Editing a minibinder against a NusA-like transcription termination signal-binding factor

The target, from unclassified Diapherotrites, may be one domain of the full factor: MKISNEEILLINALQNFSGVTARDCIISTKNILFVVNEKDVGNAIGKKGEKINKLKQKLKKNIEIYGYTEKPENFIKNSLREIKINEITEQDNEGKKIFYLNLDSENKRKIFTQTGKLKKIKELLKRNYKIDDIKIK

The starting binder has 94 residues: GREALEAAVAKLYSQYPPERALNAHMVLQMFVQNPEQGRALFEKLSPEEQKFLRELARLFKDFARKEGLSKDELDTLLLQFYFAQRDKVERARQ

Modelled complex:
């Protein structure tokens, strides 16, 4: 994974603002995504979101904080905590590592209303865990 | 105040190719955040980019002195202006 000079500027800004050093940062037109260690998520967000909201206002960009865990399964569960996941299985499909999320009908309906969030999680899994995709089964 | 700084920065940006101005601005921001890393990047800038960086630094230093900004406040202000200009350039490409 390569972190651009521009992303380093943002990682430094988060550190100065919150005291938390991010592992990764992704910049898009309207969004900034930070990946921090799971234990630091609360410190990055601040009490009732005060720190992250202040940074959003100063940069005029949406900012999201994701918590890194050693096991990617926990990253997925923590990032989709409103979704009950029955099982996560891994398959190697033609050199690509794919995780399958086993969901009941109710949670399939929930997750398909969150396609934007799923897209962000897929990108973070590629960058931070070398997982090529996630699919719903 | 802030409006005058915005006008001065916009005028300065208009005198340079946008991508070179953004690159020099990024290096100035990096220098303020981490002087060693900023110096290394500064040495790789063209003379034109270095000139832009010095002129931009003067504008922000003068504003910070007049307004009594802390180093953290100056760092934040520089970053705000950087992304405002970056967003303008990205919109113009689309």
């Amino acid at each position: 994974m390569k972190i651009s000079n521009e992303e380093i500027l943002l990682i430094n800004a988060l550190q100065n603002f919150s005291g938390v050093t991010a592992r990764d940062c992704i910049i898009s037109t309207k969004n900034i995504l930070f990946v921090v260690n799971e234990k630091d998520v609360g410190n990055a967000i601040g009490k009732k979101g005060e720190k992250i909201n202040k940074l959003k206002q100063k940069l005029k960009k949406n900012i999201e904080i994701y918590g890194y865990t050693e096991k990617p399964e926990n990253f997925i569960k923590n990032s989709l905590r409103e979704i009950k996941i029955n099982e996560i299985t891994e398959q190697d499909n033609e050199g690509k590592k794919i995780f399958y999320l086993n969901l009941d009908s109710e949670n399939k309906r929930k997750i398909f209303t969150q396609t934007g969030k799923l897209k962000k999680i897929k990108e973070l899994l590629k960058r931070n865990y070398k997982i090529d995709d996630i699919k719903i089964k | 105040g802030r409006e005058a700084l915005e006008a001065a920065v916009a005028k300065l940006y208009s005198q340079y190719p946008p991508e070179r101005a953004l690159n020099a601005h990024m290096v100035l921001q990096m220098f303020v955040q981490n002087p060693e890393q900023g110096r290394a990047l500064f040495e790789k800038l063209s003379p034109e980019e270095q000139k832009f960086l010095r002129e931009l630094a003067r504008l922000f230093k003068d504003f910070a002195r007049k307004e009594g900004l802390s180093k953290d406040e100056l760092d934040t202000l520089l970053l705000q202006f950087y992304f405002a200009q970056r967003d303008k350039v990205e919109r113009a490409r689309q």

The target site centers on a helix bearing Asn5, Glu6, Ile8, Leu9, Leu10, Asn12 and Asn16. Nearby lie helical Lys58 and Leu59, strand residues Ile27 and Ile32, and loop residues Thr29, Lys60 and Lys61. The binder meets this surface mainly with helices 2 and 5. All structures and binding effects here are computed and await experimental testing. Each trial edits the incumbent, the best binder so far, and is compared with it.

1. Asp75→Glu/Val89→Ile edits helix 5, where Asp75 grazes target Asn16 and Val89 has no stable contact. Predicted affinity increases, and this becomes the incumbent. Glu75 hydrogen-bonds to Asn16, probably thanks to its extra methylene, while Ile89 stays off the target. Binder Leu79 also gains contact with target Leu9, and binder Phe83 and Arg86 with target Ile27.

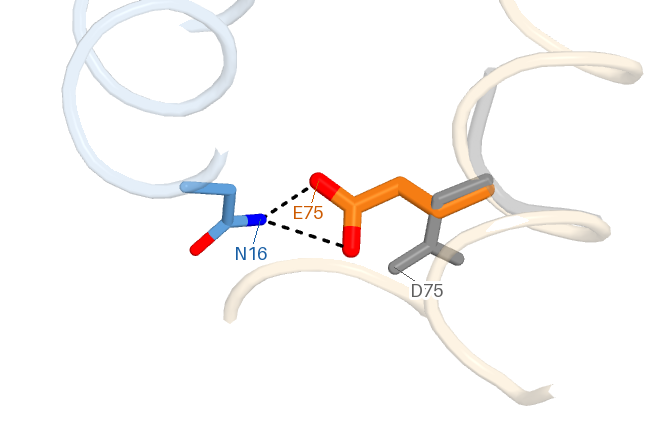
Asp75→Glu beside Asn16, with the old side chain gray, the new one orange and target residues blue. Throughout, dashed lines are the polar contacts of just the one model drawn; the description keeps to bonds found in a majority of the models.

2. Leu79→Trp/Arg86→Gln replaces a helix 5 leucine lying against target Leu9 and Leu59, and an arginine that touches target Ile27 and salt-bridges to Glu6. Computed binding goes down sharply. Trp79 adds target Leu10, but Gln86 makes only a hydrogen bond to Glu6, and binder Glu75 loses its bond. Both the bulk and the lost charge may be costly.

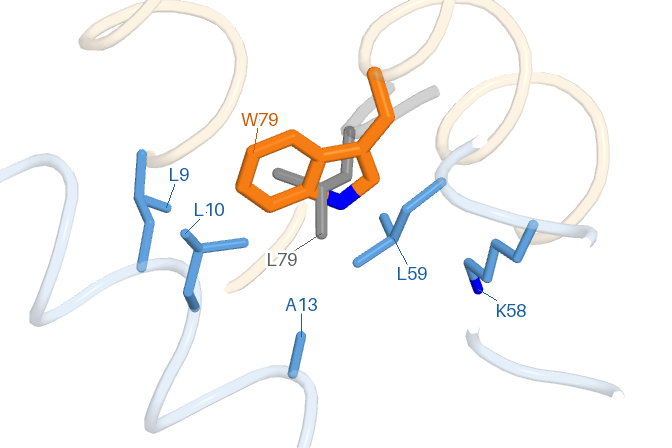
Leu79→Trp among target Leu9, Leu10, Ala13, Lys58 and Leu59.

3. Met26→Tyr/Leu79→Lys alters Met26 in helix 2, which touches target Asn5 and Leu9, and Leu79, which touches target Leu9 and Leu59. The predicted effect is strongly negative. The binder cannot be placed reliably, perhaps because lysine brings charge among leucines or tyrosine crowds the target helix.

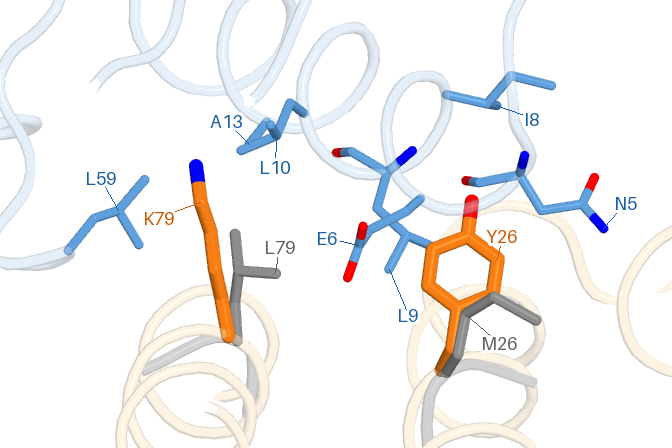
Met26→Tyr/Leu79→Lys overlaid on the earlier pose, near target Asn5, Leu9 and Leu59.

4. Leu41→Phe/Asp87→His changes a helix 3 leucine touching target Asn5 and a helix 5 aspartate salt-bridged to target Lys61. The pair is expected to reduce affinity. Phe41 still meets Asn5, but His87 has no lasting partner, making the lost charge pair the likelier cause.

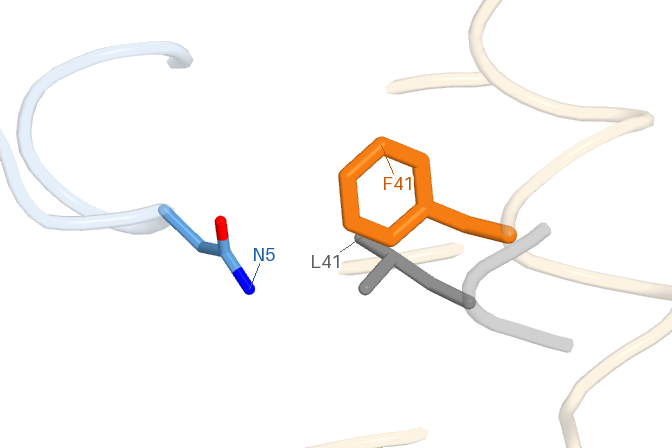
Leu41→Phe beside target Asn5.

5. Leu41→Ala/Lys44→Gln shortens the residue against target Asn5 and neutralizes a helix 3 lysine with no stable target contact. Predicted affinity decreases. Neither new residue engages the target, and binder Met30 loses target Ile8. Leu41 may help support the neighboring helix 2.

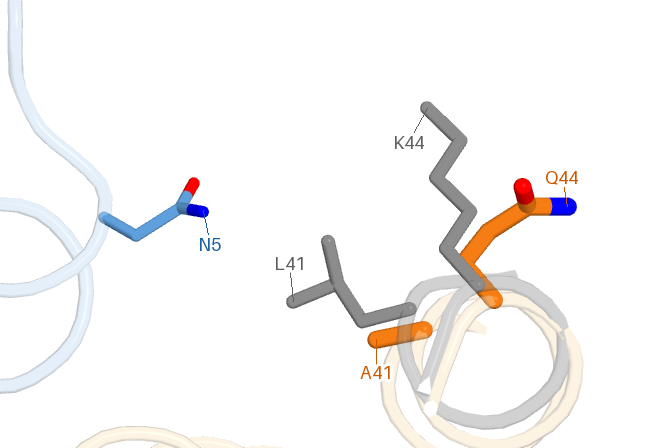
Leu41→Ala/Lys44→Gln with target Asn5.

6. Phe83→Met/Arg86→Leu replaces a helix 5 ring touching target Leu10, Ile27, Leu59 and Lys61, along with the arginine paired with target Glu6. Computed binding goes down by a large margin. Met83 retains only Ile27 and Lys61, and Leu86 merely brushes Glu6. Thinner packing and the missing salt bridge could both contribute.

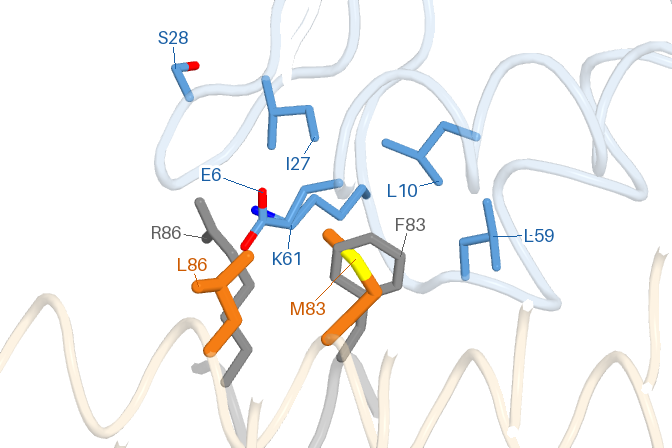
Phe83→Met/Arg86→Leu near target Glu6, Leu10, Ile27, Leu59 and Lys61.

7. Met30→Phe/Phe83→Leu edits Met30, which rests on target Ile8 and Leu9 from helix 2, and Phe83, which spans target Leu10, Ile27, Leu59 and Lys61. The predicted effect is positive, and both edits enter the incumbent. Phe30 adds target Asn5, which binder Leu41 releases, while Leu83 keeps Leu59 and Lys61. Binder Leu79 shifts from target Leu9 to Leu10, and binder Gln80 trades its bond to the target Lys58 backbone for contact with Leu59. The smaller residue at 83 may let helix 5 settle better.

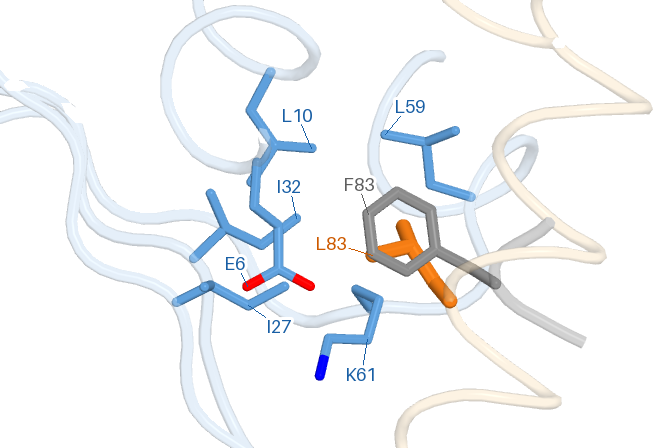
Phe83→Leu near target Leu10, Ile27, Leu59 and Lys61.

8. Tyr82→Ile/Arg86→Lys changes the helix 5 residues that hold target Glu6, by a hydrogen bond and a salt bridge respectively. Predicted affinity decreases steeply. No dependable pose emerges. Isoleucine cannot replace the hydroxyl, and lysine offers fewer hydrogen-bonding options than arginine, so the hold on Glu6 probably weakens.

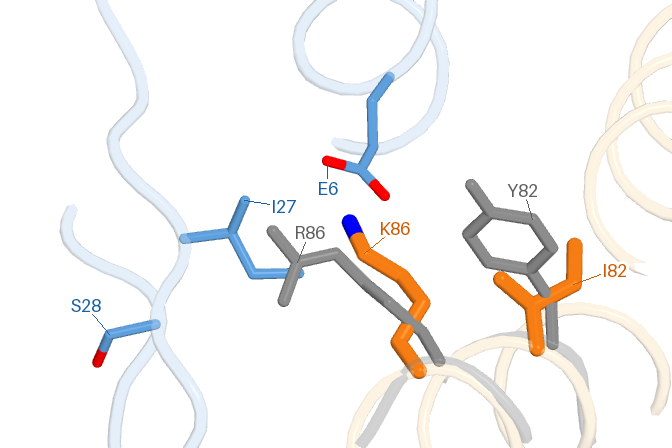
Tyr82→Ile/Arg86→Lys overlaid on the earlier pose, with target Glu6, Ile27 and Ser28.

9. Glu75→Asp/Tyr82→Phe trims residues that hydrogen-bond to target Asn16 and Glu6, respectively. Computed binding goes down. Asp75 falls short of a stable contact, and Phe82 lies against Glu6 without bonding to it. These polar links appear useful, though their shares cannot be separated.

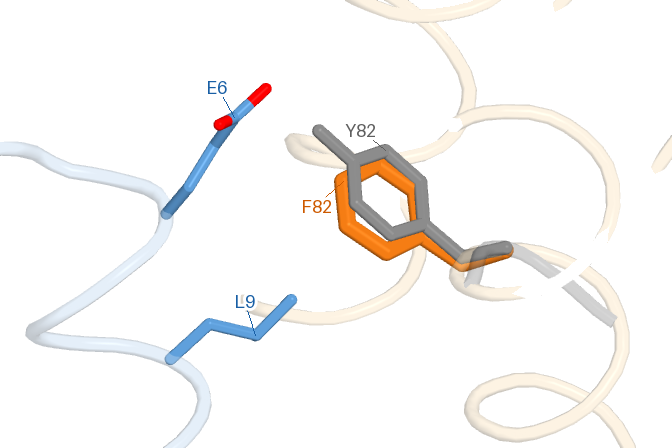
Tyr82→Phe beside target Glu6 and Leu9.

10. Leu79→Trp/Tyr82→Arg replaces the leucine against target Leu10 and Leu59 and the tyrosine bonded to target Glu6. The combination is expected to reduce affinity greatly. Yet Trp79 keeps both leucines and bonds to the Leu59 backbone, and Arg82 salt-bridges to Glu6. As in trial 2, binder Glu75 loses target Asn16, suggesting that tryptophan nudges helix 5 out of position.

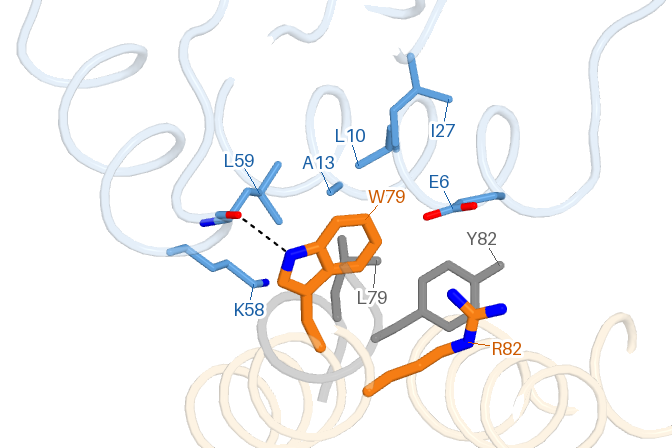
Leu79→Trp/Tyr82→Arg near target Glu6, Leu10 and Leu59.

11. Gln80→Asn/Arg86→Lys shortens a helix 5 glutamine lying against target Leu59 and Lys60, and exchanges the arginine on target Glu6 and Ile27. The predicted effect is negative. Asn80 bonds to the target backbone at Lys58 and Leu59, and Lys86 keeps the salt bridge but loses Ile27. The new bonds apparently do not repay the lost packing.

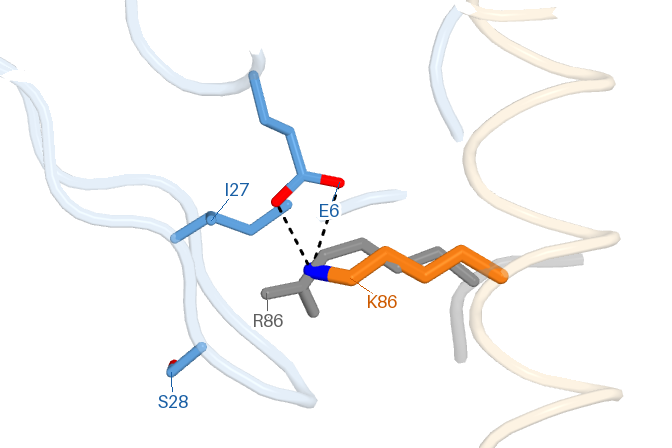
Arg86→Lys with target Glu6, Ile27 and Ser28.

12. Phe30→Met/Glu90→Phe alters the ring on target Asn5, Ile8 and Leu9, and a helix 5 glutamate touching target Thr29. Predicted affinity is essentially unchanged, and the incumbent stays. Met30 covers the same residues, while Phe90 only skims Thr29. Position 30 seems to accept either side chain, hinting that Leu83 mattered more in trial 7.

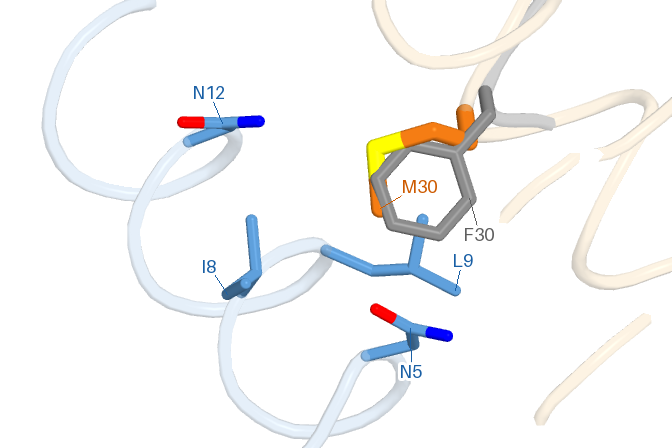
Phe30→Met with target Asn5, Ile8, Leu9 and Asn12.

13. Arg2→Tyr/Glu75→Gln removes a positive charge in helix 1 near target Lys60 and neutralizes the glutamate bonded to target Asn16. The predicted effect is neutral, so neither edit is kept. Tyr2 hydrogen-bonds to Lys60, whereas Gln75 hardly reaches Asn16. Relief of repulsion may offset the lost bond.

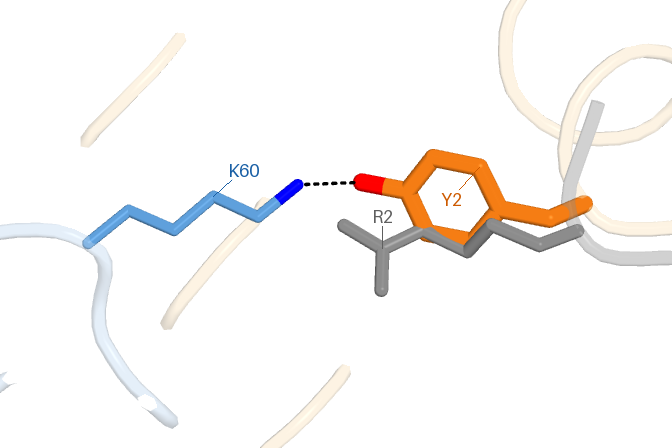
Arg2→Tyr beside target Lys60.

14. Gln33→Val/Leu79→Ala shrinks a helix 2 glutamine bonded to target Asn12 and the Leu9 backbone, and the leucine against target Leu10 and Leu59. Computed binding goes down drastically. The binder's placement becomes uncertain. Valine cannot make those side-chain bonds and alanine likely leaves a gap, weakening both helices' hold.

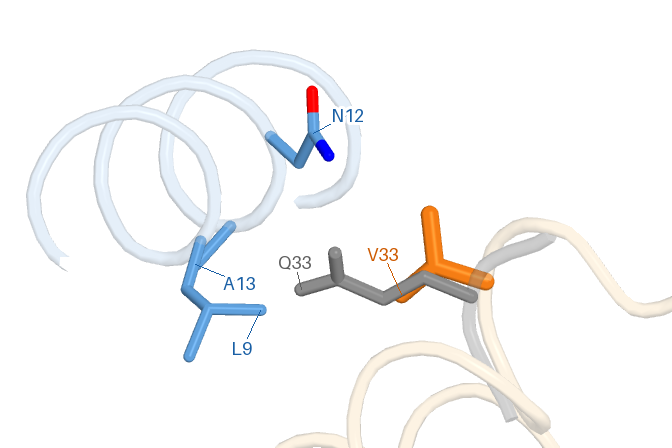
Gln33→Val overlaid on the earlier pose, with target Leu9, Asn12 and Ala13.

15. Leu83→Arg/Asp87→Leu replaces the leucine on target Leu59 and Lys61 and the aspartate that touches target Thr29 and pairs with Lys61. Predicted affinity decreases. The binder adopts a different pose, in which neither new residue holds the target. Adding positive charge and removing negative charge near Lys61 plausibly disfavors the original arrangement.

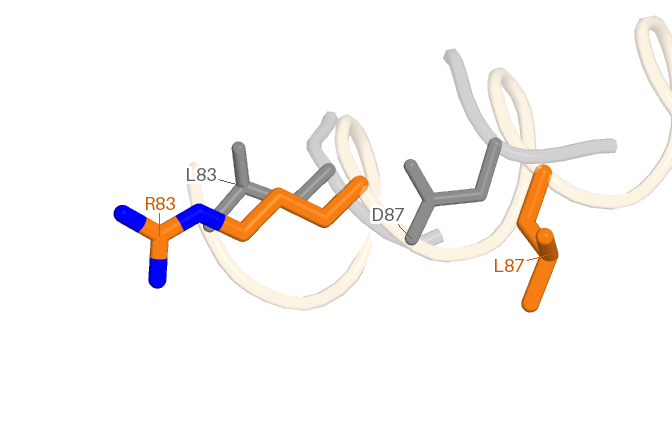
Leu83→Arg/Asp87→Leu, with the old binder overlaid on the new pose and no target residue near enough to draw.

16. Gln33→Phe/Arg86→Met puts nonpolar residues in place of the glutamine bonded to target Leu9 and Asn12 and the arginine on target Glu6 and Ile27. The predicted effect is heavily negative. Phe33 touches only Asn12, Met86 touches only Ile27, and binder Met26 loses Leu9. Packing alone seems a poor substitute for the hydrogen bonds and salt bridge.

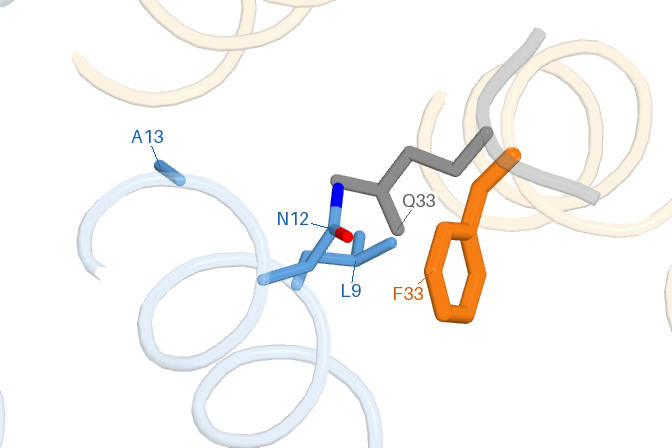
Gln33→Phe with target Leu9, Asn12 and Ala13.

17. Arg86→Glu/Asp87→Glu edits the residues salt-bridged to target Glu6 and Lys61, respectively. This is expected to reduce affinity severely. No trustworthy pose is found. Repulsion between binder Glu86 and target Glu6 is the likelier cause, since position 87 keeps its charge.

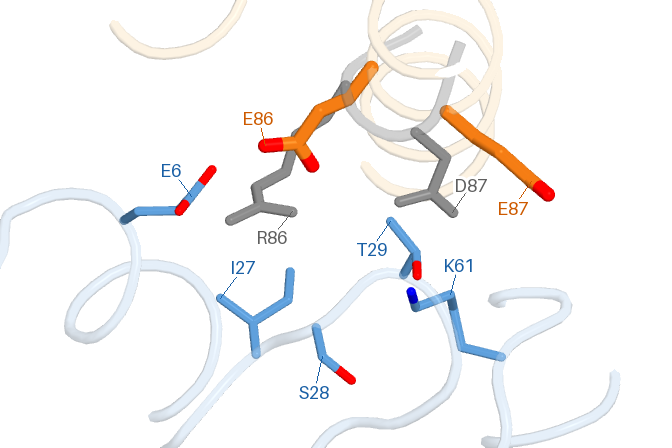
Arg86→Glu/Asp87→Glu overlaid on the earlier pose, near target Glu6, Ile27, Thr29 and Lys61.

18. Glu75→Leu/Arg86→Lys changes the glutamate bonded to target Asn16 and the arginine on target Glu6 and Ile27. Computed binding goes down. Leu75 only grazes Asn16, Lys86 again keeps Glu6 without Ile27, and binder Gln33 loses its hydrogen bonds. Charge alone may not reproduce arginine's contribution.

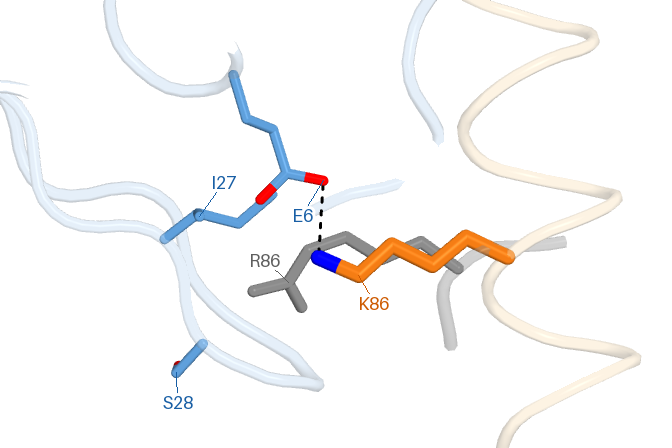
Arg86→Lys near target Glu6, Ile27 and Ser28.

19. Glu75→Arg/Asp87→Ser replaces the acids that engage target Asn16 and Lys61, respectively. Predicted affinity decreases markedly. The complex cannot be modelled with confidence. Serine cannot form the salt bridge, and the more positive helix 5 probably suits the nearby target lysines poorly.

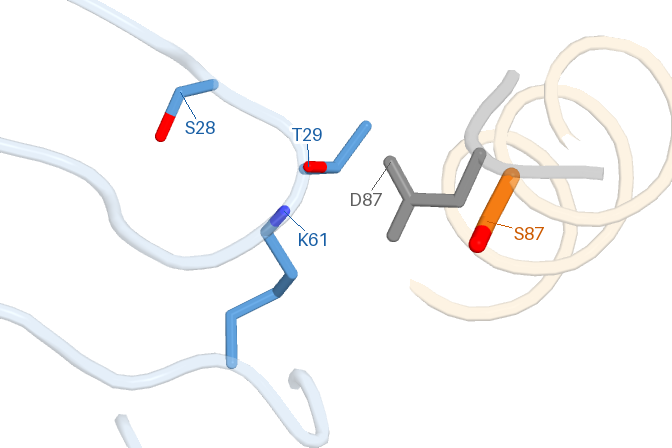
Asp87→Ser overlaid on the earlier pose, with target Ser28, Thr29 and Lys61.

The best design overall comes from trial 7 and carries Met30→Phe/Asp75→Glu/Phe83→Leu/Val89→Ile. Its interface is modelled with confidence, and its predicted affinity is far above that of the start.

Final sequence: GREALEAAVAKLYSQYPPERALNAHMVLQFFVQNPEQGRALFEKLSPEEQKFLRELARLFKDFARKEGLSKDELETLLLQFYLAQRDKIERARQ

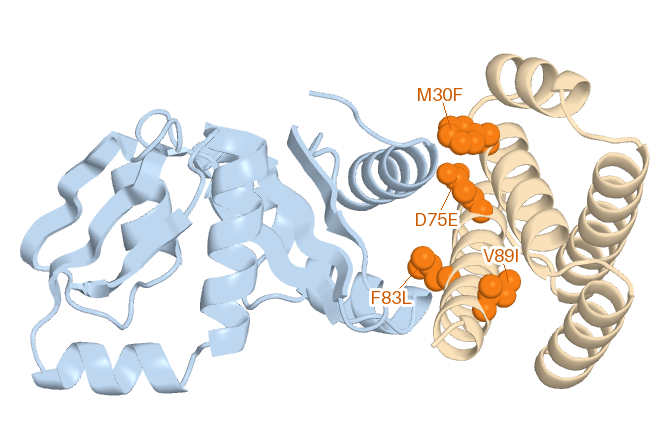
The final complex, with the target pale blue, the binder pale orange and side chains that differ from the start as orange spheres.

Because every trial pairs edits, the preferences at single positions are inferences. The predictions favor a close-fitting nonpolar center: binder Met26 and Phe or Met at 30 over target Asn5 and Leu9, with binder Leu79 and Leu83 around target Leu59. Around it, they favor matched polar partners from the binder: Gln33 for target Asn12 and the Leu9 backbone, Tyr82 and Arg86 for target Glu6, Asp87 for target Lys61 and, less strictly, Glu75 for target Asn16.

They disfavor bulky, tiny or charged residues at binder position 79, replacing Arg86 even with lysine, nonpolar residues at 33, and removing the acid or adding positive charge near target Lys61. Extra contacts are not expected to help if they disturb this arrangement.